# Side-chain swaps in a nanobody against ROOT INITIATION DEFECTIVE 3

The starting design is a nanobody of 120 residues with no well-defined position on its target, Protein ROOT INITIATION DEFECTIVE 3 from Pentapetalae (possibly a single domain of it). All structures and binding outcomes here are computed, and none comes from an assay.

Target sequence: MEVVIASSPIDAGISCWDLHSGAEQLRYRSCASTPHGLTCVGQRFLASSQLRDSSSSSGSVLYWSWNKPQVEIKSFPAEPIKPLASNREGTYIIGGGLSGYIYFWEVASGMLLKKWHGHYRAVTCLVLSDDESLLISGAEDGSVRVWSLFMIFDDIRREEAKHLFEHSFNEHSLCVTNIVGGYGGCNAIIVSASEDRTCKVWSLSKGKLLRNIIFPSIIDAIALDPGEHVFYAGSRDGKIYIAALSAESYI

Starting nanobody: QVQLQESGGGLVQPGGSLRLSCAASGSDFSDGIAGWYRQTPGNQRELVATILVQGPQIYADSLKGRFTISRENAENTVYLQMNSLKPEDTAIYYCKYQLPGKMGKLKHYWGQGTQVTVSS

Structure prediction before any mutation:
Amino acid sequence: MEVVIASSPIDAGISCWDLHSGAEQLRYRSCASTPHGLTCVGQRFLASSQLRDSSSSSGSVLYWSWNKPQVEIKSFPAEPIKPLASNREGTYIIGGGLSGYIYFWEVASGMLLKKWHGHYRAVTCLVLSDDESLLISGAEDGSVRVWSLFMIFDDIRREEAKHLFEHSFNEHSLCVTNIVGGYGGCNAIIVSASEDRTCKVWSLSKGKLLRNIIFPSIIDAIALDPGEHVFYAGSRDGKIYIAALSAESYI
Amino acid sequence: QVQLQESGGGLVQPGGSLRLSCAASGSDFSDGIAGWYRQTPGNQRELVATILVQGPQIYADSLKGRFTISRENAENTVYLQMNSLKPEDTAIYYCKYQLPGKMGKLKHYWGQGTQVTVSS
Repeated sequence: MEVVIASSPIDAGISCWDLHSGAEQLRYRSCASTPHGLTCVGQRFLASSQLRDSSSSSGSVLYWSWNKPQVEIKSFPAEPIKPLASNREGTYIIGGGLSGYIYFWEVASGMLLKKWHGHYRAVTCLVLSDDESLLISGAEDGSVRVWSLFMIFDDIRREEAKHLFEHSFNEHSLCVTNIVGGYGGCNAIIVSASEDRTCKVWSLSKGKLLRNIIFPSIIDAIALDPGEHVFYAGSRDGKIYIAALSAESYI
Repeated sequence: QVQLQESGGGLVQPGGSLRLSCAASGSDFSDGIAGWYRQTPGNQRELVATILVQGPQIYADSLKGRFTISRENAENTVYLQMNSLKPEDTAIYYCKYQLPGKMGKLKHYWGQGTQVTVSS
């Protein structure tokens, strides 16, 4: 069964609809997920970050089993968490904090395994590469950074490295609103969107900007075509734009 | 008192295989993450592989495919299977565990190391 899961930052629920029929299957009440604060945790859970929780001044992360409307697990991180990302198996979950720190938790134990300074402002986006070797993060200051999980887990080199990130892309002038990545791990491209009304295409292997595309309005959502020739940009003006990933000389 | 006992090191010819073991005692290690590091002369220790409680494995890119980390929680033991060994794999190999401590912090434990020498 294919489903669509959606949340509003201000209403009281997360709804799950059957993709084909459009029928609402389940509604998770008494929560309001932040943008990108909603992720599947393997086949077992849906997880959502809450910036505010009555049980803790630092918010919470709530977990539901797919067949149950009640929260199954509630965790209380050290600070409010915005974006969440999980691996395909659902064995770990990564969260971005308002302080700019990034947190890596193991799902089964609930233990915090790693914590590192990701950005100078709140983390707004988190995505794993297709091979799950890299984490890409975006922040309120427009920075986009690429992290090797291998380097994050190397406790010796991590303490002695000048910086932990593989790349730091600092071309966006305002909050990063979305990030998507292509296939190929460290050879992938990524596309970032920002309140600066641009989407930027980056090469992970070259560590540089490939393309800058300016839109009439802010882009909040990106979908990458499986063939990686185009991407789709959902705009605040209510339109979906289609843009090429390569230079415009032949479009 | 937590103790880590490495074994399985030794001298091997290029192309050979070794299986390192790290047995842990003094605590329940089933909720911890485990890993192997290695240290060559004149260099700092570097991560070889780590294994999380639920089984995800993280390897150095250069070693993926040749080395395999695994764990047996019933025995409180983590293993490193090393295949297709090369002279540059010569190092002291250390196991490491990270266990839940007070206030949600992980406590780090190191073994004493076991020598692996790859030479003809």

Numbering runs sequentially along each chain and follows no antibody scheme. Each mutant is built on the current lead, the best design up to that point, and compared with it.

## L52P and V53A

These swaps alter adjacent residues in the binder's CDR2 loop, neither of which has reliable contacts to begin with. Given L52P and V53A, the mutant is expected to fall short of the starting design in binding. Its placement is also uncertain, so no contact explains the result, and both swaps are dropped.

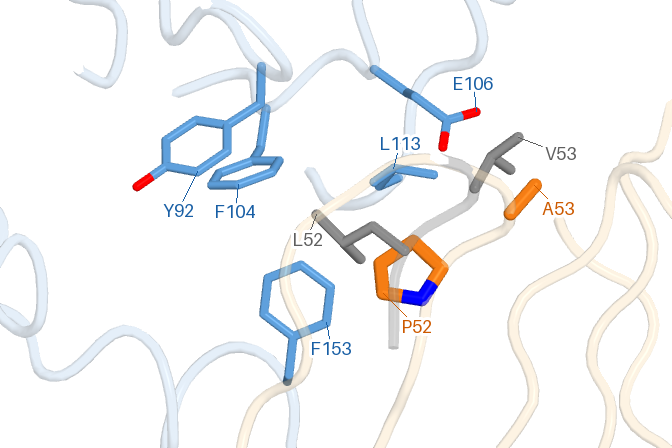
L52P and V53A, with old side chains in gray, new ones in orange, and target Y92, F104, E106, L113 and F153 in blue. The close-ups each come from a single predicted structure, whose polar contacts are dashed; the text goes by what most predictions agree on, which may be fewer bonds.

## L52S and Y59F

Still without known partners, CDR2 leucine 52 becomes a small polar serine and tyrosine 59 loses its hydroxyl. The pair yields a binder predicted to grip the target less firmly. No dependable pose emerges, the two effects cannot be separated, and the starting design stays.

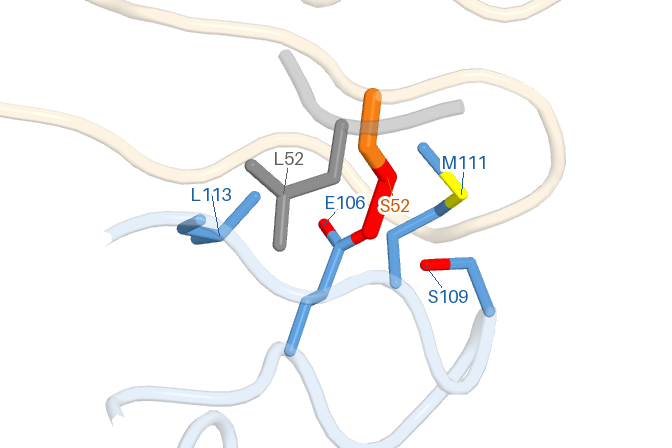
L52S near target E106, S109, M111 and L113, with the old binder laid onto the new pose.

## L52Y and I58W

Large aromatic rings replace two aliphatic CDR2 side chains whose contacts are unresolved. After L52Y and I58W, the binder is predicted to bind more loosely. The added bulk does not settle it on the target, and neither swap is kept.

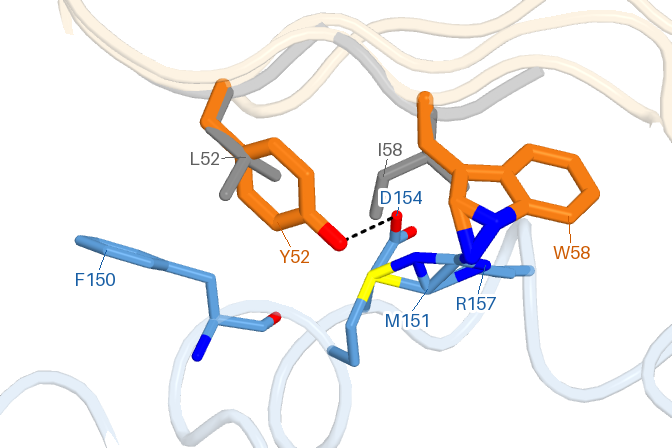
L52Y and I58W near target F150, M151, D154 and R157, with the old binder laid onto the new pose.

## V53I

This swap adds one carbon to V53 in CDR2, which has no established partner. Through V53I, the binder's predicted affinity rises. A defined pose appears, with I53 resting against target E106. The longer branched side chain may help seat the loop on that strand, though one contact hardly explains the whole change. This mutant becomes the current lead.

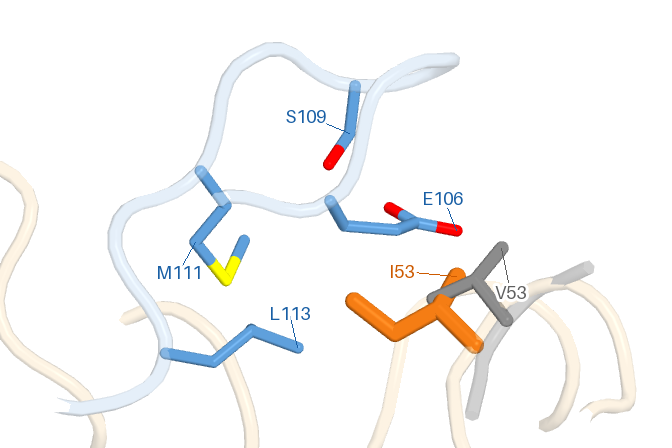
V53I with target E106, S109, M111 and L113.

## L52W

In the current lead, binder L52 nestles among target F104, L113 and F153, a hydrophobic patch where strands meet a helix. With tryptophan in its place, modelled binding appears diminished. The pose becomes uncertain, perhaps because the broad indole cannot fit a space that suits leucine. Leucine stays, consistent with the earlier proline, serine and tyrosine mutants.

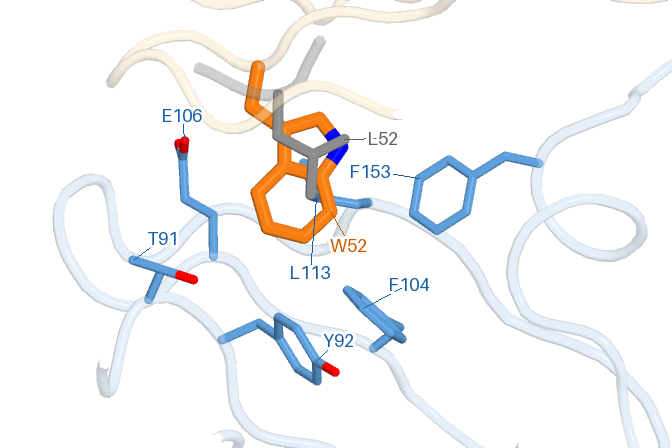
L52W with target T91, Y92, F104, E106, L113 and F153.

## K96P and L106A

In the binder's CDR3, K96 forms a salt bridge with target D155, and L106 lies against target M111. Given K96P and L106A, the mutant is expected to fall far short of the current lead. It has no reliable pose and is set aside. Proline removes the charge and constrains the backbone, while alanine gives up hydrophobic surface; either or both could be responsible.

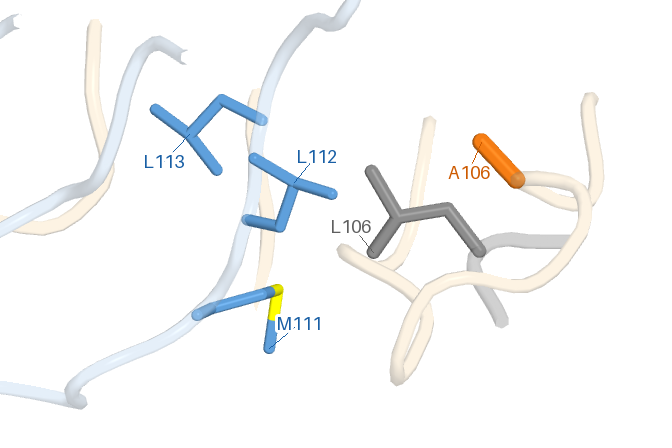
L106A near target M111, L112 and L113, with the mutant laid onto the earlier design's pose.

## Q98K and P100V

Also in CDR3, Q98 grazes target K114 and D155, while P100 leans on target M111. Swapping them for lysine and valine yields a binder predicted to hold the target less firmly. Its position is no longer clear. Repulsion from target K114 or a more flexible loop might contribute, and both swaps are discarded.

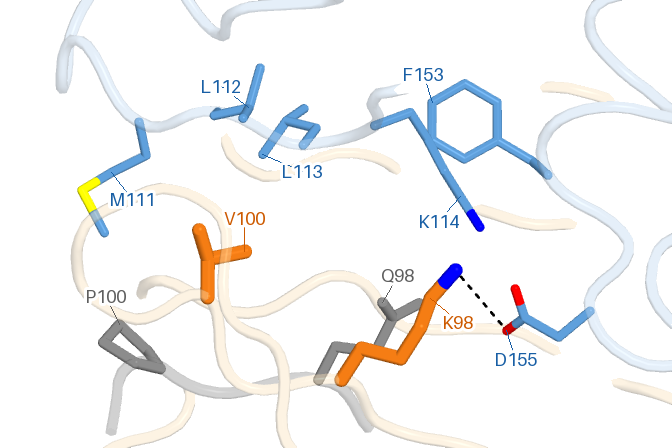
Q98K and P100V with target M111, L112, L113, K114, F153 and D155.

## T50D and Y59S

Binder T50 sits against target F153, and Y59 just brushes target F150, both on the helix. After T50D and Y59S, the binder is predicted to bind much more loosely. The defined pose is lost, and the current lead stands. Burying a carboxylate against a phenyl ring is plausibly costly, though removing the tyrosine ring may matter too.

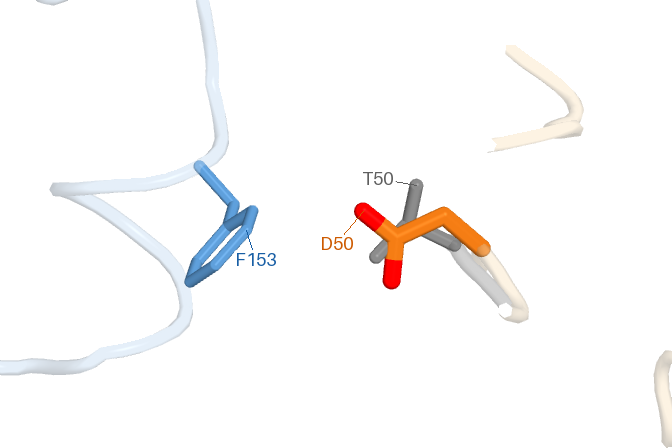
T50D beside target F153, with the mutant laid onto the earlier design's pose.

## I58F

The binder's I58 contacts target L149, F150 and F153 along the helix. When it becomes phenylalanine, predicted affinity rises sharply. F58 meets the same residues, so the gain probably reflects a flat ring fitting this aromatic surface better. It comes despite the loss of backbone hydrogen bonds from binder L47 to target D154 and from binder Q54 to target E106. This mutant is now the current lead.

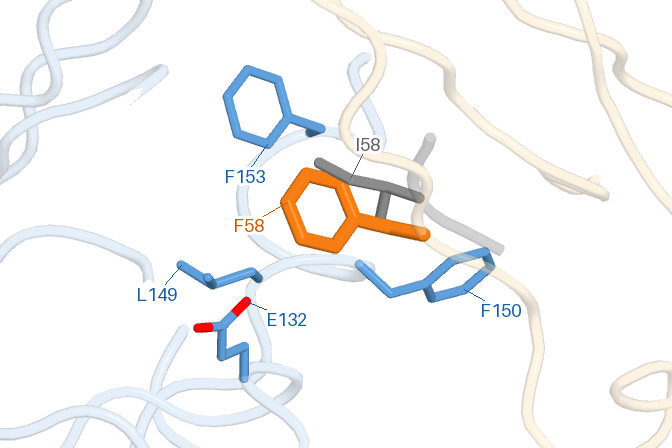
I58F with target E132, L149, F150 and F153.

## I53L and P56E

In CDR2, I53 touches target E106, and P56 rests on target T91 and Y92. In the presence of I53L and P56E, computed binding appears weaker. Yet L53 additionally reaches target M111 and L113, and E56 keeps proline's partners while hydrogen bonding to T91. These richer contacts do not explain the decline, and neither swap is carried forward.

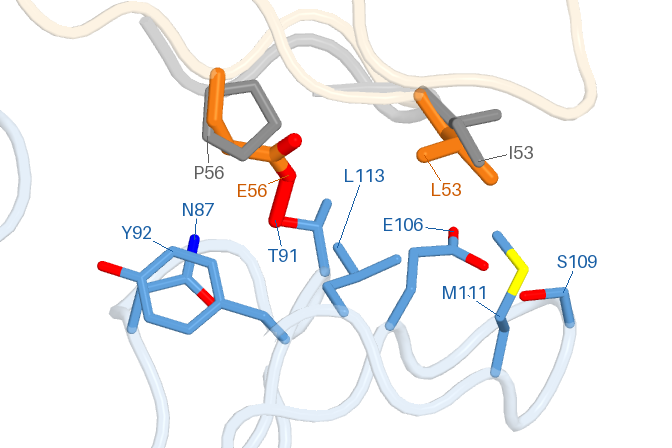
I53L and P56E with target N87, T91, Y92, E106, S109, M111 and L113.

## F58Y and P100F

Binder F58 lies on target L149, F150 and F153, and P100 on target M111. Given F58Y and P100F, the mutant is expected to bind far less well than the current lead. Y58 keeps the same partners and F100 adds target L113, but binder Q54 leaves target A108 and binder L106 leaves target M111. A poorly accommodated hydroxyl or a displaced CDR3 could be the cause. Both swaps are dropped.

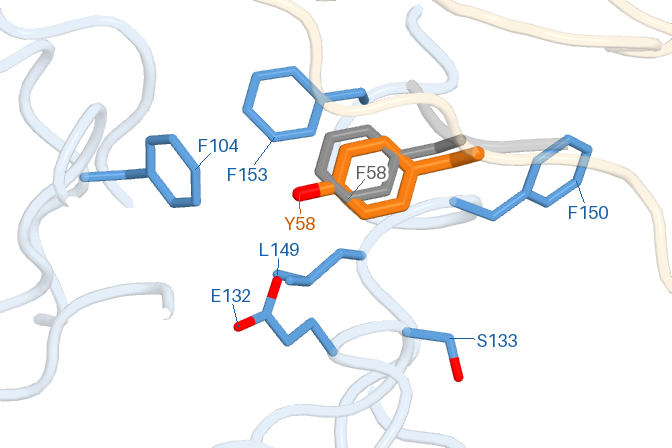
F58Y with target F104, E132, S133, L149, F150 and F153.

## P56R and F58Y

Here the tyrosine swap at the helix contact is paired with arginine in place of P56, the neighbor of target T91 and Y92. The combination yields a binder predicted to grip far less firmly. No trustworthy pose remains, and the current lead is unchanged. Two large losses sharing F58Y cast suspicion on its hydroxyl, although that swap is never tested alone.

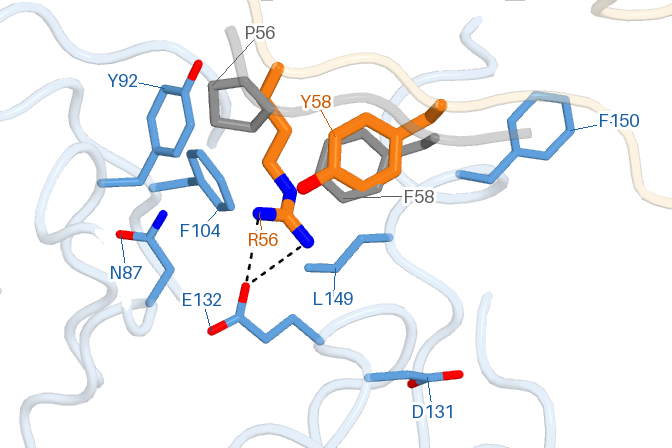
P56R and F58Y with target N87, Y92, F104, D131, E132, L149 and F150.

## Q54A and L106F

Q54 in CDR2 contacts target T91, E106 and A108, while L106 in CDR3 touches target M111. After Q54A and L106F, the binder is predicted to bind more tightly. A54 stays against T91 and regains the backbone hydrogen bond to target E106, and binder F106 settles on target L113. A smaller side chain may let CDR2 approach the strand while the ring covers hydrophobic surface, but the credit cannot be divided. Both swaps enter the current lead.

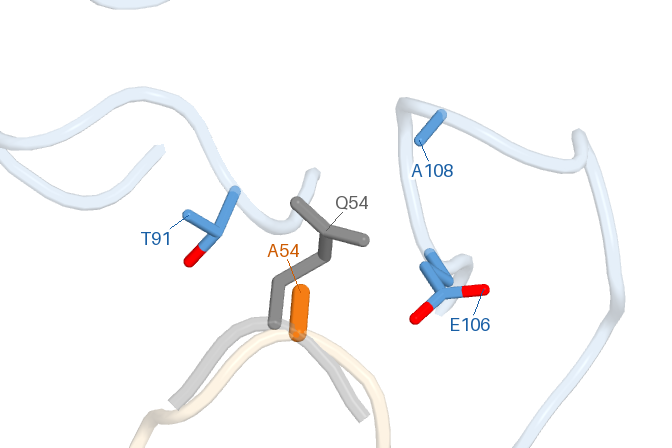
Q54A with target T91, E106 and A108.

## I33L and P56A

I33 in CDR1 touches target L113 and F153, and P56 still sits on target T91 and Y92. Through I33L and P56A, predicted affinity rises. L33 retains only F153, and A56 hardly reaches T91. Binder I53, A54 and F58 lose their packing against target E106, T91 and F150, respectively.

Meanwhile, the binder's framework gains ground: Y37 hydrogen bonds to the backbone of target F153, and L47 meets that residue and recovers its backbone bond to target D154. The pair may allow a better overall seating, and both swaps are kept.

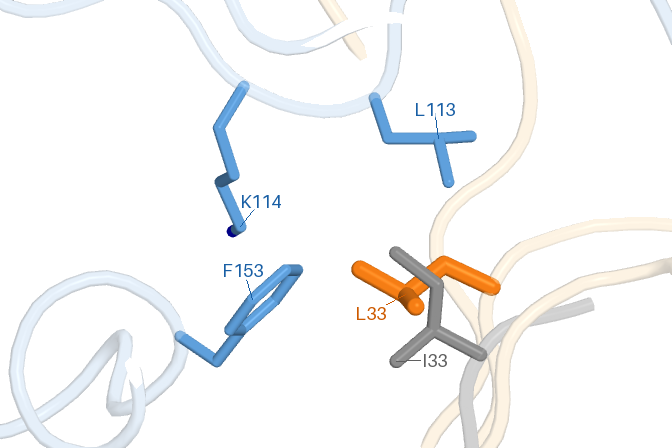
I33L with target L113, K114 and F153.

## The resulting design

The best design overall carries I33L, V53I, Q54A, P56A, I58F and L106F. It is predicted to bind far better than the start, with a confidently modelled interface.

Final nanobody: QVQLQESGGGLVQPGGSLRLSCAASGSDFSDGLAGWYRQTPGNQRELVATILIAGAQFYADSLKGRFTISRENAENTVYLQMNSLKPEDTAIYYCKYQLPGKMGKFKHYWGQGTQVTVSS

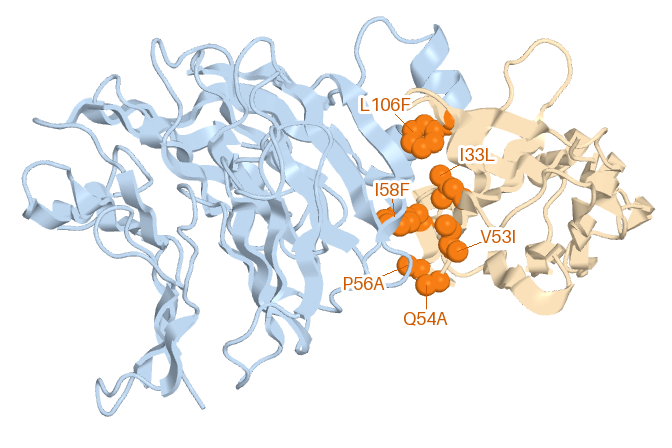
The final complex, with the target in pale blue, the binder in pale orange and side chains that differ from the start as orange spheres.

## What the target wants from a binder

The predictions favor hydrophobic cover around target F153, supplied by binder L33, L47, T50, L52 and F58. The clearest preferences, each from a lone swap, are phenylalanine over isoleucine at 58, leucine over tryptophan at 52, and isoleucine over valine at 53. The framework extends this cover, with L47 and A60 on target F150, and Y37, Q44 and W110 on target I156.

Along the target's strands, the models favor nonpolar side chains: binder I53 and P100 on target M111, and binder F106 across target L112, L113 and K114. Alanine suits binder positions 54 and 56, though each is tested only in a pair. Polar anchors complete the interface. Binder K96 pairs with target D155, Q98 hydrogen bonds to target L113 and K114, Y37 bonds to the helix backbone, and I53 and A54 make backbone bonds to target E106.

The predictions argue against extra bulk at binder position 52. On the weaker evidence of paired swaps, they also disfavor charge at 50 or 56, tyrosine at 58, and replacing K96, Q98, P100 or Y59. Additional contacts alone do not ensure better predicted binding; fit across the helix and strands together seems to matter more.